The starting design is a 120-residue nanobody that sits against its target, flavin reductase (NADH), using all three CDR loops and part of its framework.

Target: MAEGGPTLSSPLQTGFRSAMRRLSSAVGVVTAHSPQGAVGMAATSITSLTMDPPTLLLCVNRSNSFHARMAQDELFAVNLLSDHQRDISIAFGGAMRHEDRFTVGRWGEDDHGLPWLEEAQANLTCRVAKLVPYGTHTVVIAGIEAVRVAETISPLIYQDGSYL

Starting design: QVQLVESGGGMVQPGGSLRLSCAASGFTFSDYSMSWVRRAPGKGPEWVSTINYDGSKTSYADSVKGRFTISRDNAKNTLYLQMNSLKPEDTALYYCATEEEPFSEIETHWGQGTQVTVSS

Here is the predicted structure of the unmutated complex.
């Protein structure tokens, strides 16, 4: 199986892709610190898990350099994008090298200095509680330590292979 | 191996037209949505337009609505961008790209780009 991008698909893979296209997903950018500065990636796998305590999960490809930041008790941020922030999704989805991504968009910080995207629908500071590796990906379960939300709901949505 | 090869760029005066093409190979083209993305000198990427896998849905950046038309021919594995009423601010390197997201993160595969220059 190729490491990423388009591939020649089996019939089951084609069917699965078709099934998943029916789901609408909010687009987020997950951000963290590394010894070399801020890092981040675009993601659509962000899912609430439980309220007791407030917890989310996301899935991170083991080949993505962001994966190195996902370790027990490490902090990261989830930035849910606003509908006018498609260019940020593009930059963090591979159009720019990791070190250049933060030149797109306006970035503030949380109390720990983690990048928080300005004008995002929501910013959540998360702490890794559990990592579950599976095949090409790791499921990252993280507790929520801080939240900021926009005044109005106007999210960037991805469905059926396109942004809405 | 996935290949995306853009063509059709060039120099044109303001108000002119160009048609860009992107030839795709090495993957099942008709399974994937396709986009045009541009990068002006000294600027980050700017999404231009997206067309879904069968061509039934299209979308455009506000800066190009009414002037640009995205289309695809799945029988020929080719993506197109018709650009009319070109302006100097449309000057950029134009890439075709595929974005597909059943895998938890947005993955993008790019061509090499074709240069569009709009100047008088």
């Amino acid at each position: 199986m190729a490491e990423g991008g388009p591939t020649l698909s089996s019939p089951l893979q084609t069917g699965f892709r078709s099934a998943m296209r029916r789901l609408s997903s909010a687009v987020g950018v997950v951000t963290a610190h590394s010894p070399q500065g801020a890092v981040g990636m675009a993601a659509t796998s962000i899912t609430s898990l439980t309220m007791d305590p407030p917890t989310l999960l996301l899935c991170v490809n083991r080949s993505n350099s962001f994966h190195a930041r996902m370790a027990q008790d490490e902090l990261f941020a989830v930035n849910l994008l606003s509908d006018h922030q498609r260019d940020i999704s593009i930059a963090f989805g591979g159009a720019m090298r990791h070190e250049d991504r933060f030149t797109v968009g306006r970035w503030g910080e949380d109390d720990h200095g983690l990048p928080w995207l300005e004008e995002a629908q929501a910013n959540l500071t998360c702490r890794v509680a559990k990592l579950v590796p599976y095949g090409t990906h790791t499921v990252v379960i993280a507790g929520i330590e801080a939240v900021r939300v926009a005044e109005t709901i106007s999210p960037l949505i991805y469905q059926d292979g396109s942004y809405l | 191996q996935v290949q995306l090869v853009e063509s059709g760029g060039g120099m044109v005066q303001p108000g002119g037209s160009l048609r860009l093409s992107c030839a795709a190979s090495g993957f099942t083209f008709s399974d994937y949505s396709m986009s045009w993305v541009r990068r002006a000198p000294g600027k980050g990427p700017e999404w231009v337009s997206t067309i879904n896998y069968d061509g039934s849905k299209t979308s455009y950046a506000d800066s190009v609505k009414g002037r640009f038309t995205i289309s695809r021919d799945n029988a020929k594995n080719t993506l197109y961008l018709q650009m009319n009423s070109l302006k100097p601010e449309d000057t950029a390197l134009y890439y075709c790209a595929t974005e597909e997201e059943p895998f938890s993160e947005i993955e993008t595969h790019w061509g090499q780009g074709t240069q569009v220059t709009v100047s008088s």

Residues are numbered sequentially along each chain, not by an antibody scheme. The binder's CDR3 lies along target Ala42, Thr44 and Ser45 and reaches Asn61, His137 and Tyr163. CDR1 meets target Pro6, Arg17 and Arg21, while framework Pro45, Trp47 and Trp110 gather around target Ile90.

Every structure and binding outcome here is a computational prediction, not a measurement. Each step mutates the template, meaning the best design so far.

Step 1. Y32W/E100I/E107N replaces Tyr32, which hydrogen-bonds to target Arg17, Glu100, which forms a salt bridge with target Arg21, and the loosely engaged Glu107. For predicted binding, is this an upgrade or a downgrade?

Result: A downgrade. The variant cannot be placed reliably on the target. Removing the polar partners of two arginines is a plausible cause, but the mutations cannot be separated.

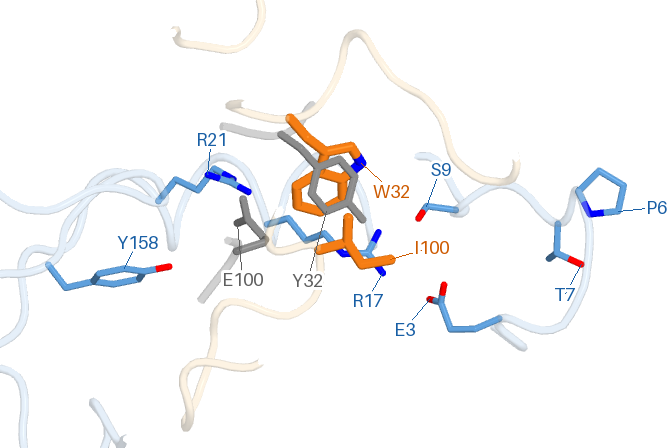
Y32W and E100I near target Pro6, Arg17 and Arg21, with old side chains gray, new ones orange and target residues blue. Each close-up shows one of several predicted models, with close polar atoms joined by dashes; the text follows the consensus of the predictions, so the two can differ.

Step 2. D31Y/E100Q/E105I removes three acids: Asp31 and Glu100 pair with target Arg17 and Arg21, and Glu105 hydrogen-bonds to the backbone of target Asn61. Is the variant predicted to bind more strongly than the template?

Result: No, weaker. No dependable pose emerges, perhaps because neutral side chains cannot replace the salt bridges.

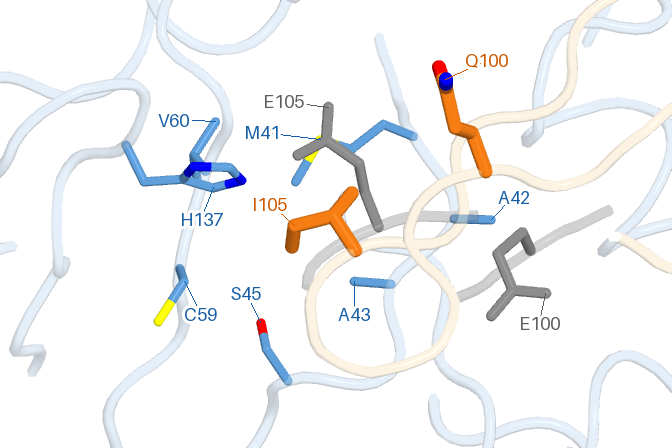
E105I and E100Q, with target Ala42, Ser45, Cys59 and His137.

Step 3. In CDR2, Asn52 only grazes target Asp160. If we make N52G, do we lose predicted affinity?

Result: Yes, it falls, and the binder's placement becomes uncertain. So light a contact does not explain the loss, though glycine may loosen the loop.

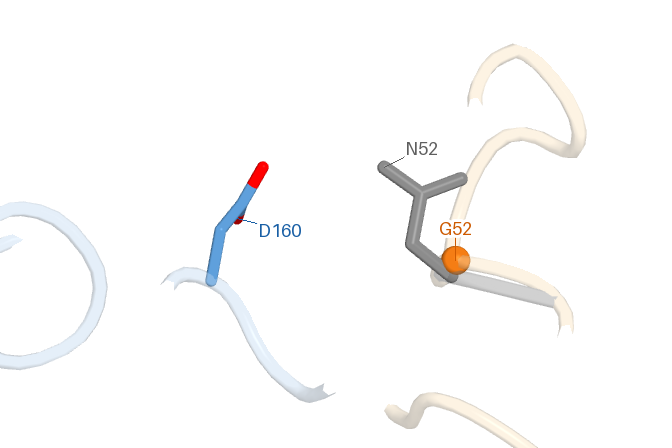
N52G laid onto the earlier design's pose, beside target Asp160.

Step 4. Tyr53 rests on target Arg21, Ser104 hydrogen-bonds with target Thr44, Ser45 and His137, and Ile106 lies against target Ala42, Thr44 and Tyr163. For modelled binding, is Y53R/S104G/I106L an upgrade or a downgrade?

Result: Neither; a sideways move, so the template stays. Arg53 pairs with target Asp160 but sits near the like charge of target Arg21. Gly104 keeps the backbone bonds, and Leu106 adds one to target Ala42. Binder Asp31 loses its bonds to target Thr14 and Arg17, so gains and losses may cancel.

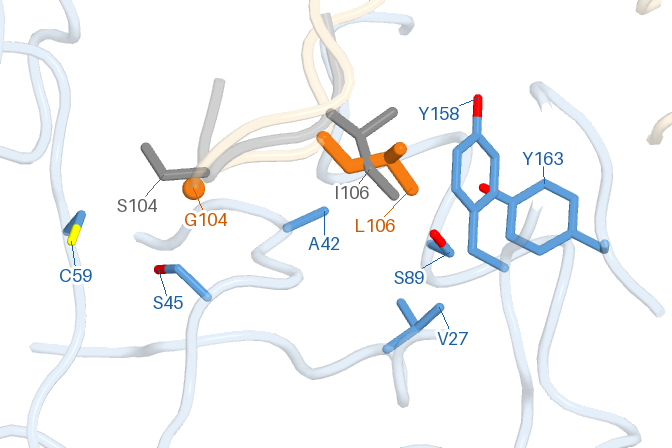
I106L and S104G among target Val27, Ala42, Ser45 and Tyr163.

Step 5. Y32F/E101D/F103G removes the Tyr32 hydroxyl beside target Arg17 and shrinks two side chains: Glu101, which brushes target Thr44 and Tyr158, and Phe103, which brushes target Arg17. Is the variant a stronger predicted binder than the template?

Result: Yes, stronger, and it becomes the template. Asp101 hydrogen-bonds to target Thr44 and presses against target Tyr158, while Phe32 and Gly103 make little contact. The shorter acid may fit better, though its share of the gain is not isolated.

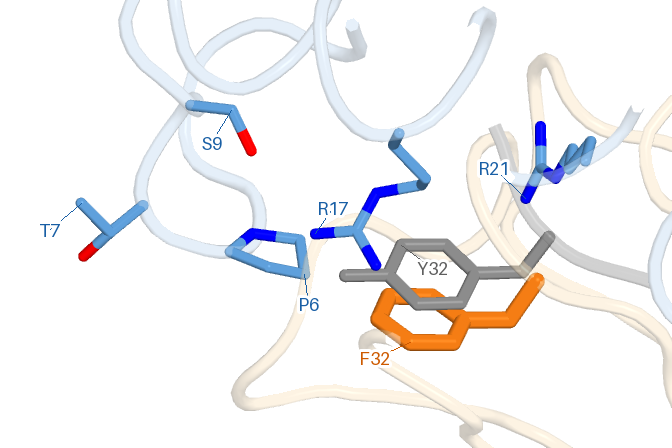
Y32F near target Pro6, Arg17 and Arg21.

Step 6. Ile106 now nestles among target Val27, Thr44, Tyr158 and Tyr163. If we make I106L alone, do we lose computed affinity?

Result: No, it is kept, and the template is unchanged. Leu106 holds the same neighbours and adds a backbone bond to target Ala42. In this setting, the largely hydrophobic site seems to accept either isomer.

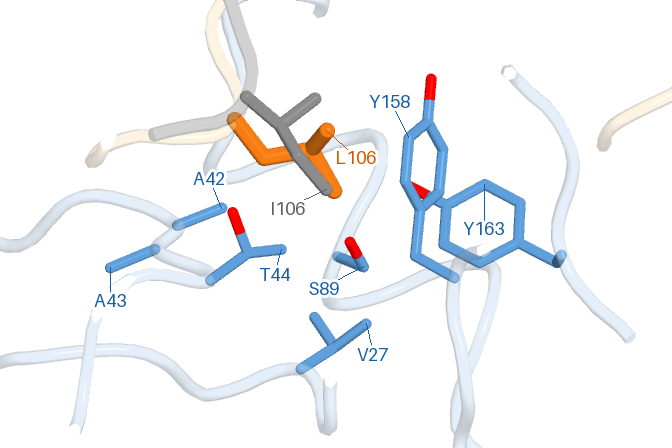
I106L among target Val27, Ala42, Thr44, Tyr158 and Tyr163.

Step 7. Asp101 hydrogen-bonds to target Thr44 and leans on target Tyr158. For predicted binding, is D101V an upgrade or a downgrade?

Result: A downgrade, with no trustworthy pose. Valine is similar in size, but its side chain cannot hydrogen-bond, which suggests that polarity matters here.

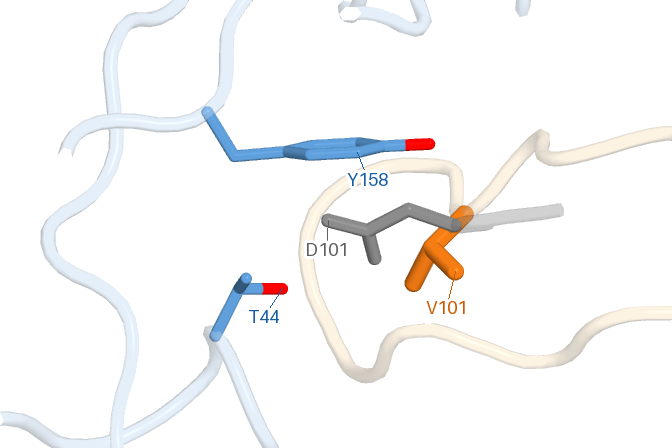
D101V beside target Thr44 and Tyr158.

Step 8. Glu105 lies against target Asn61 and hydrogen-bonds to its backbone. Is E105H expected to bind more strongly than the template?

Result: No, weaker. The model finds no convincing placement. A rigid ring may be unable to reproduce the reach and charge of glutamate.

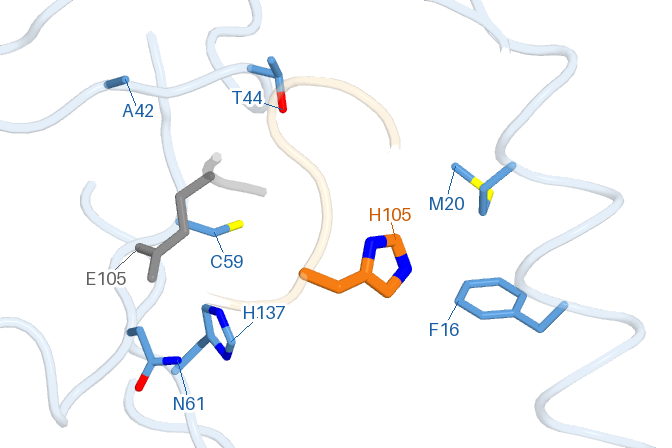
E105H laid onto the earlier design's pose, with target Thr44, Cys59, Asn61 and His137.

Step 9. Glu107 makes only glancing contact with target Asn61. If we make E107Y, do we lose predicted affinity?

Result: No, we gain it, and Tyr107 joins the template. Its ring settles against target Ile90 and Tyr163, probably burying nonpolar surface that glutamate leaves unused. Elsewhere, CDR1 gains hydrogen bonds to target Ser9 and Thr14, while binder Tyr53 releases target Asp160.

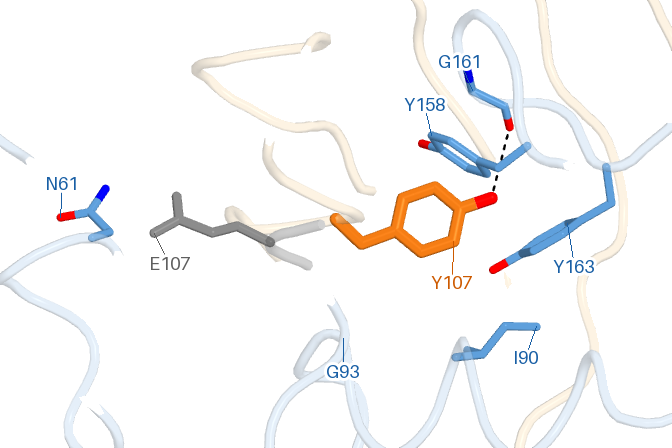
E107Y with target Asn61, Ile90 and Tyr163.

Step 10. Gly26 skims target Thr7, Glu105 hydrogen-bonds to target Asn61, and Tyr107 covers target Ile90 and Tyr163. For computed binding, is G26Y/E105D/Y107H an upgrade or a downgrade?

Result: A downgrade. All three new residues make only faint contact. Asp105 may be too short to reach target Asn61, and the smaller, more polar His107 gives up the tyrosine's packing.

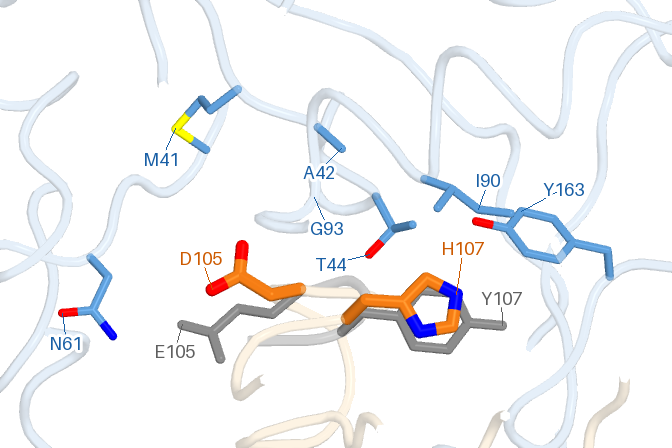
E105D and Y107H with target Ala42, Asn61, Ile90 and Tyr163.

Step 11. F32Y/E105Q/Y107L changes Phe32, which rests on target Arg17, along with the same Glu105 and Tyr107. Is this a stronger predicted binder than the template?

Result: No, weaker. Tyr32 hydrogen-bonds to target Thr7 and Arg17, but Gln105 loses target Asn61 and Leu107 merely brushes target Gly93 and Gly94. The CDR3 losses appear to outweigh the new bonds.

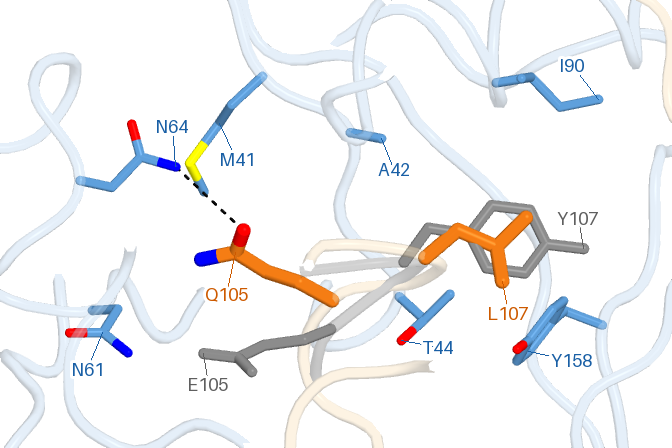
E105Q and Y107L with target Asn61, Asn64, Ile90 and Tyr158.

Step 12. With Tyr107 now beside it, Ile106 contacts target Val27, Thr44 and Tyr158. If we make I106L here, do we lose modelled affinity?

Result: Yes, it falls. Leu106 has no consistent contact with the target. The same mutation is neutral in step 6, so its effect seems to depend on the neighbouring residue.

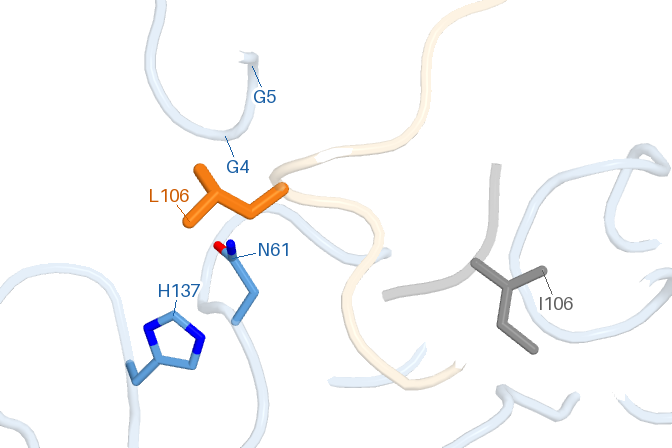
I106L with the old binder laid onto the new pose, showing target Gly4, Gly5, Asn61 and His137.

Step 13. Gly103 lightly touches target Thr44 and Ser45. For predicted binding, is the reversion G103F an upgrade or a downgrade?

Result: A downgrade, even though Phe103 finds hydrophobic partners in target Phe16 and Met20. The contacts do not explain this; glycine may permit a loop shape that phenylalanine strains.

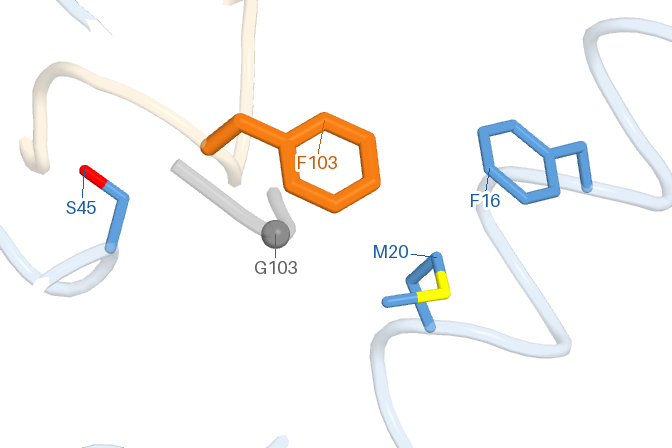
G103F near target Phe16, Met20 and Ser45.

Step 14. Phe32 lies against target Arg17. Is F32N computed to bind more strongly than the template?

Result: Yes, stronger, and Asn32 is carried forward. It hardly touches target Arg17 and Arg21, but binder Pro102 gains contact with target Arg21, and binder Tyr107 with target Gly161. The benefit may be indirect, with a smaller side chain letting CDR3 settle.

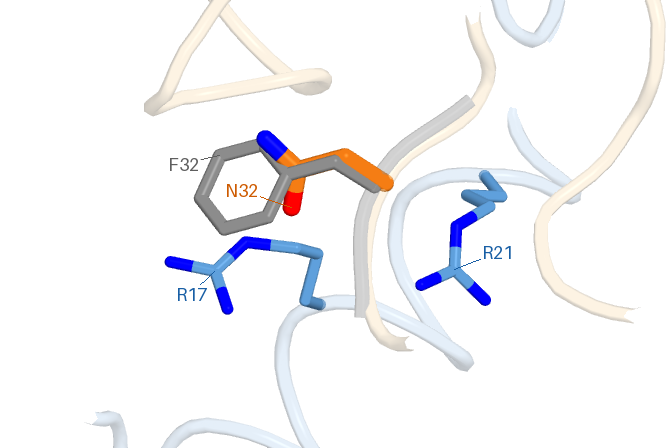
F32N beside target Arg17 and Arg21.

Step 15. Tyr53 now has no stable target partner, Pro102 rests on target Arg17 and Arg21, and Ile106 on target Val27, Thr44 and Tyr158. If we make Y53K/P102K/I106L, do we lose predicted affinity?

Result: Yes, it falls. The binder shifts, and CDR1 loses its bonds to target Ser9 and Thr14. Leu106 bonds to the backbone of target Ala42, but Lys102 only grazes target His137. Lys53 pairs with target Asp160, though repulsion from target Arg21 may offset that.

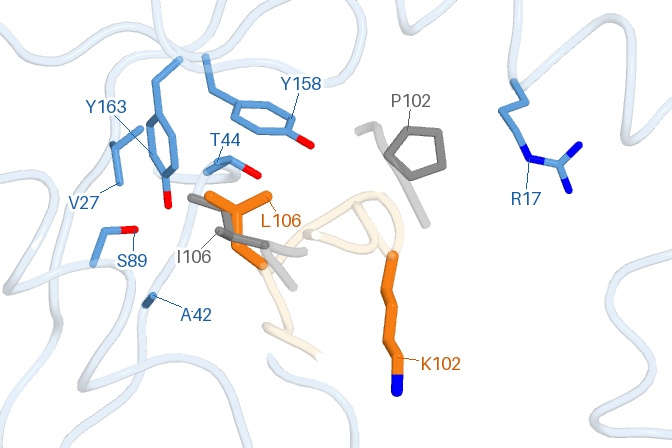
I106L and P102K with target Arg17, Val27, Ala42 and Tyr163.

Step 16. Thr50 and Tyr107 both hydrogen-bond to the backbone of target Gly161, Tyr107 also covers target Ile90, Tyr158 and Tyr163, and Pro102 touches target Arg17 and Arg21. For modelled binding, is T50N/P102S/Y107F an upgrade or a downgrade?

Result: A downgrade. The pose moves, leaving Asn50 and Phe107 with marginal contacts and Ser102 with none that persists. Losing both bonds to target Gly161 may contribute, but no single mutation can be blamed.

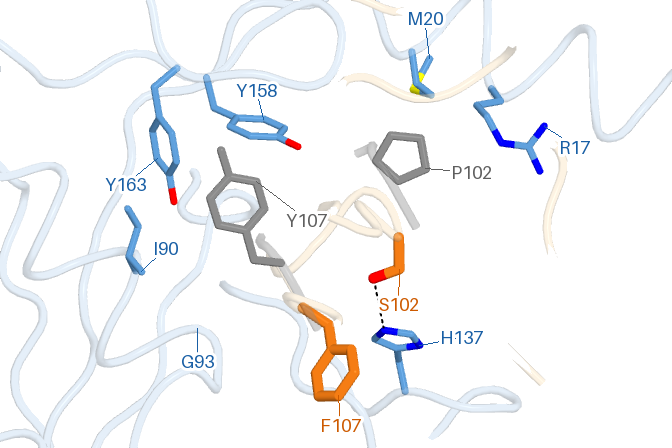
Y107F and P102S with target Arg17, Ile90, Gly93 and Tyr163.

Step 17. Pro102 still rests on target Arg17 and Arg21, Ser104 skims target Thr44, Ser45 and His137, and Ile106 contacts target Val27, Thr44 and Tyr158. Is P102K/S104G/I106L a stronger predicted binder than the template?

Result: Yes, stronger, and it becomes the template. In a shifted pose, Lys102, Gly104 and Leu106 form backbone hydrogen bonds with target His137, Thr44 and Ala42 respectively, while CDR1 lets go of target Ser9 and Thr14. Unlike step 15, this variant has Gly104 and keeps Tyr53. Glycine may help the loop lie along the target, but either difference could matter.

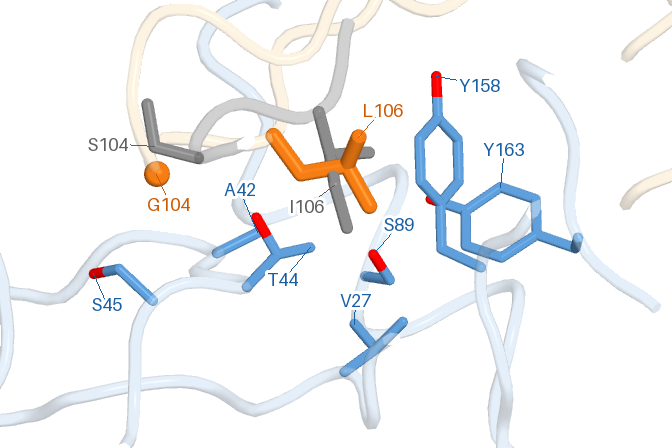
I106L and S104G among target Val27, Ala42, Thr44, Tyr158 and Tyr163.

The best design overall comes from step 17 and carries Y32N/E101D/P102K/F103G/S104G/I106L/E107Y. Its predicted binding is far better than that of the start, although its interface is modelled with only moderate confidence.

Final design: QVQLVESGGGMVQPGGSLRLSCAASGFTFSDNSMSWVRRAPGKGPEWVSTINYDGSKTSYADSVKGRFTISRDNAKNTLYLQMNSLKPEDTALYYCATEEDKGGELYTHWGQGTQVTVSS

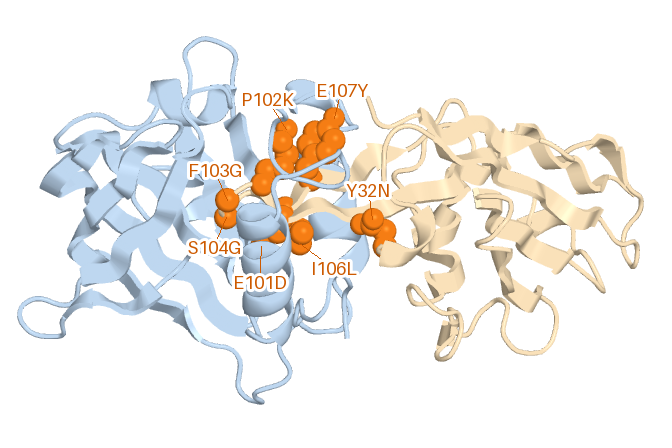
The whole final complex, with the target pale blue, the binder pale orange and side chains that differ from the start as orange spheres.

For this target, the predictions favor a CDR3 that hydrogen-bonds through its backbone to target Ala42, Thr44 and His137. They favor a short acid at binder position 101, glycine at 103, glutamate at 105 and an aliphatic side chain at 106, facing target Val27, Tyr158 and Tyr163. Leucine there accompanies a gain only alongside both Lys102 and Gly104. Tyrosine is preferred at 107, though its partners change with the pose, ending at target Gly93 and Gly94. Outside CDR3, asparagine does better than phenylalanine at 32, and the unmutated Pro45, Trp47 and Trp110 supply nonpolar packing between target Arg86 and Met96.

The predictions argue against glycine at binder position 52, valine at 101, phenylalanine at 103 and histidine at 105. Less certainly, since these changes come only in combinations, they discourage removing the acids at 31 and 100, and show no benefit from a positive charge at 53, close to target Arg21.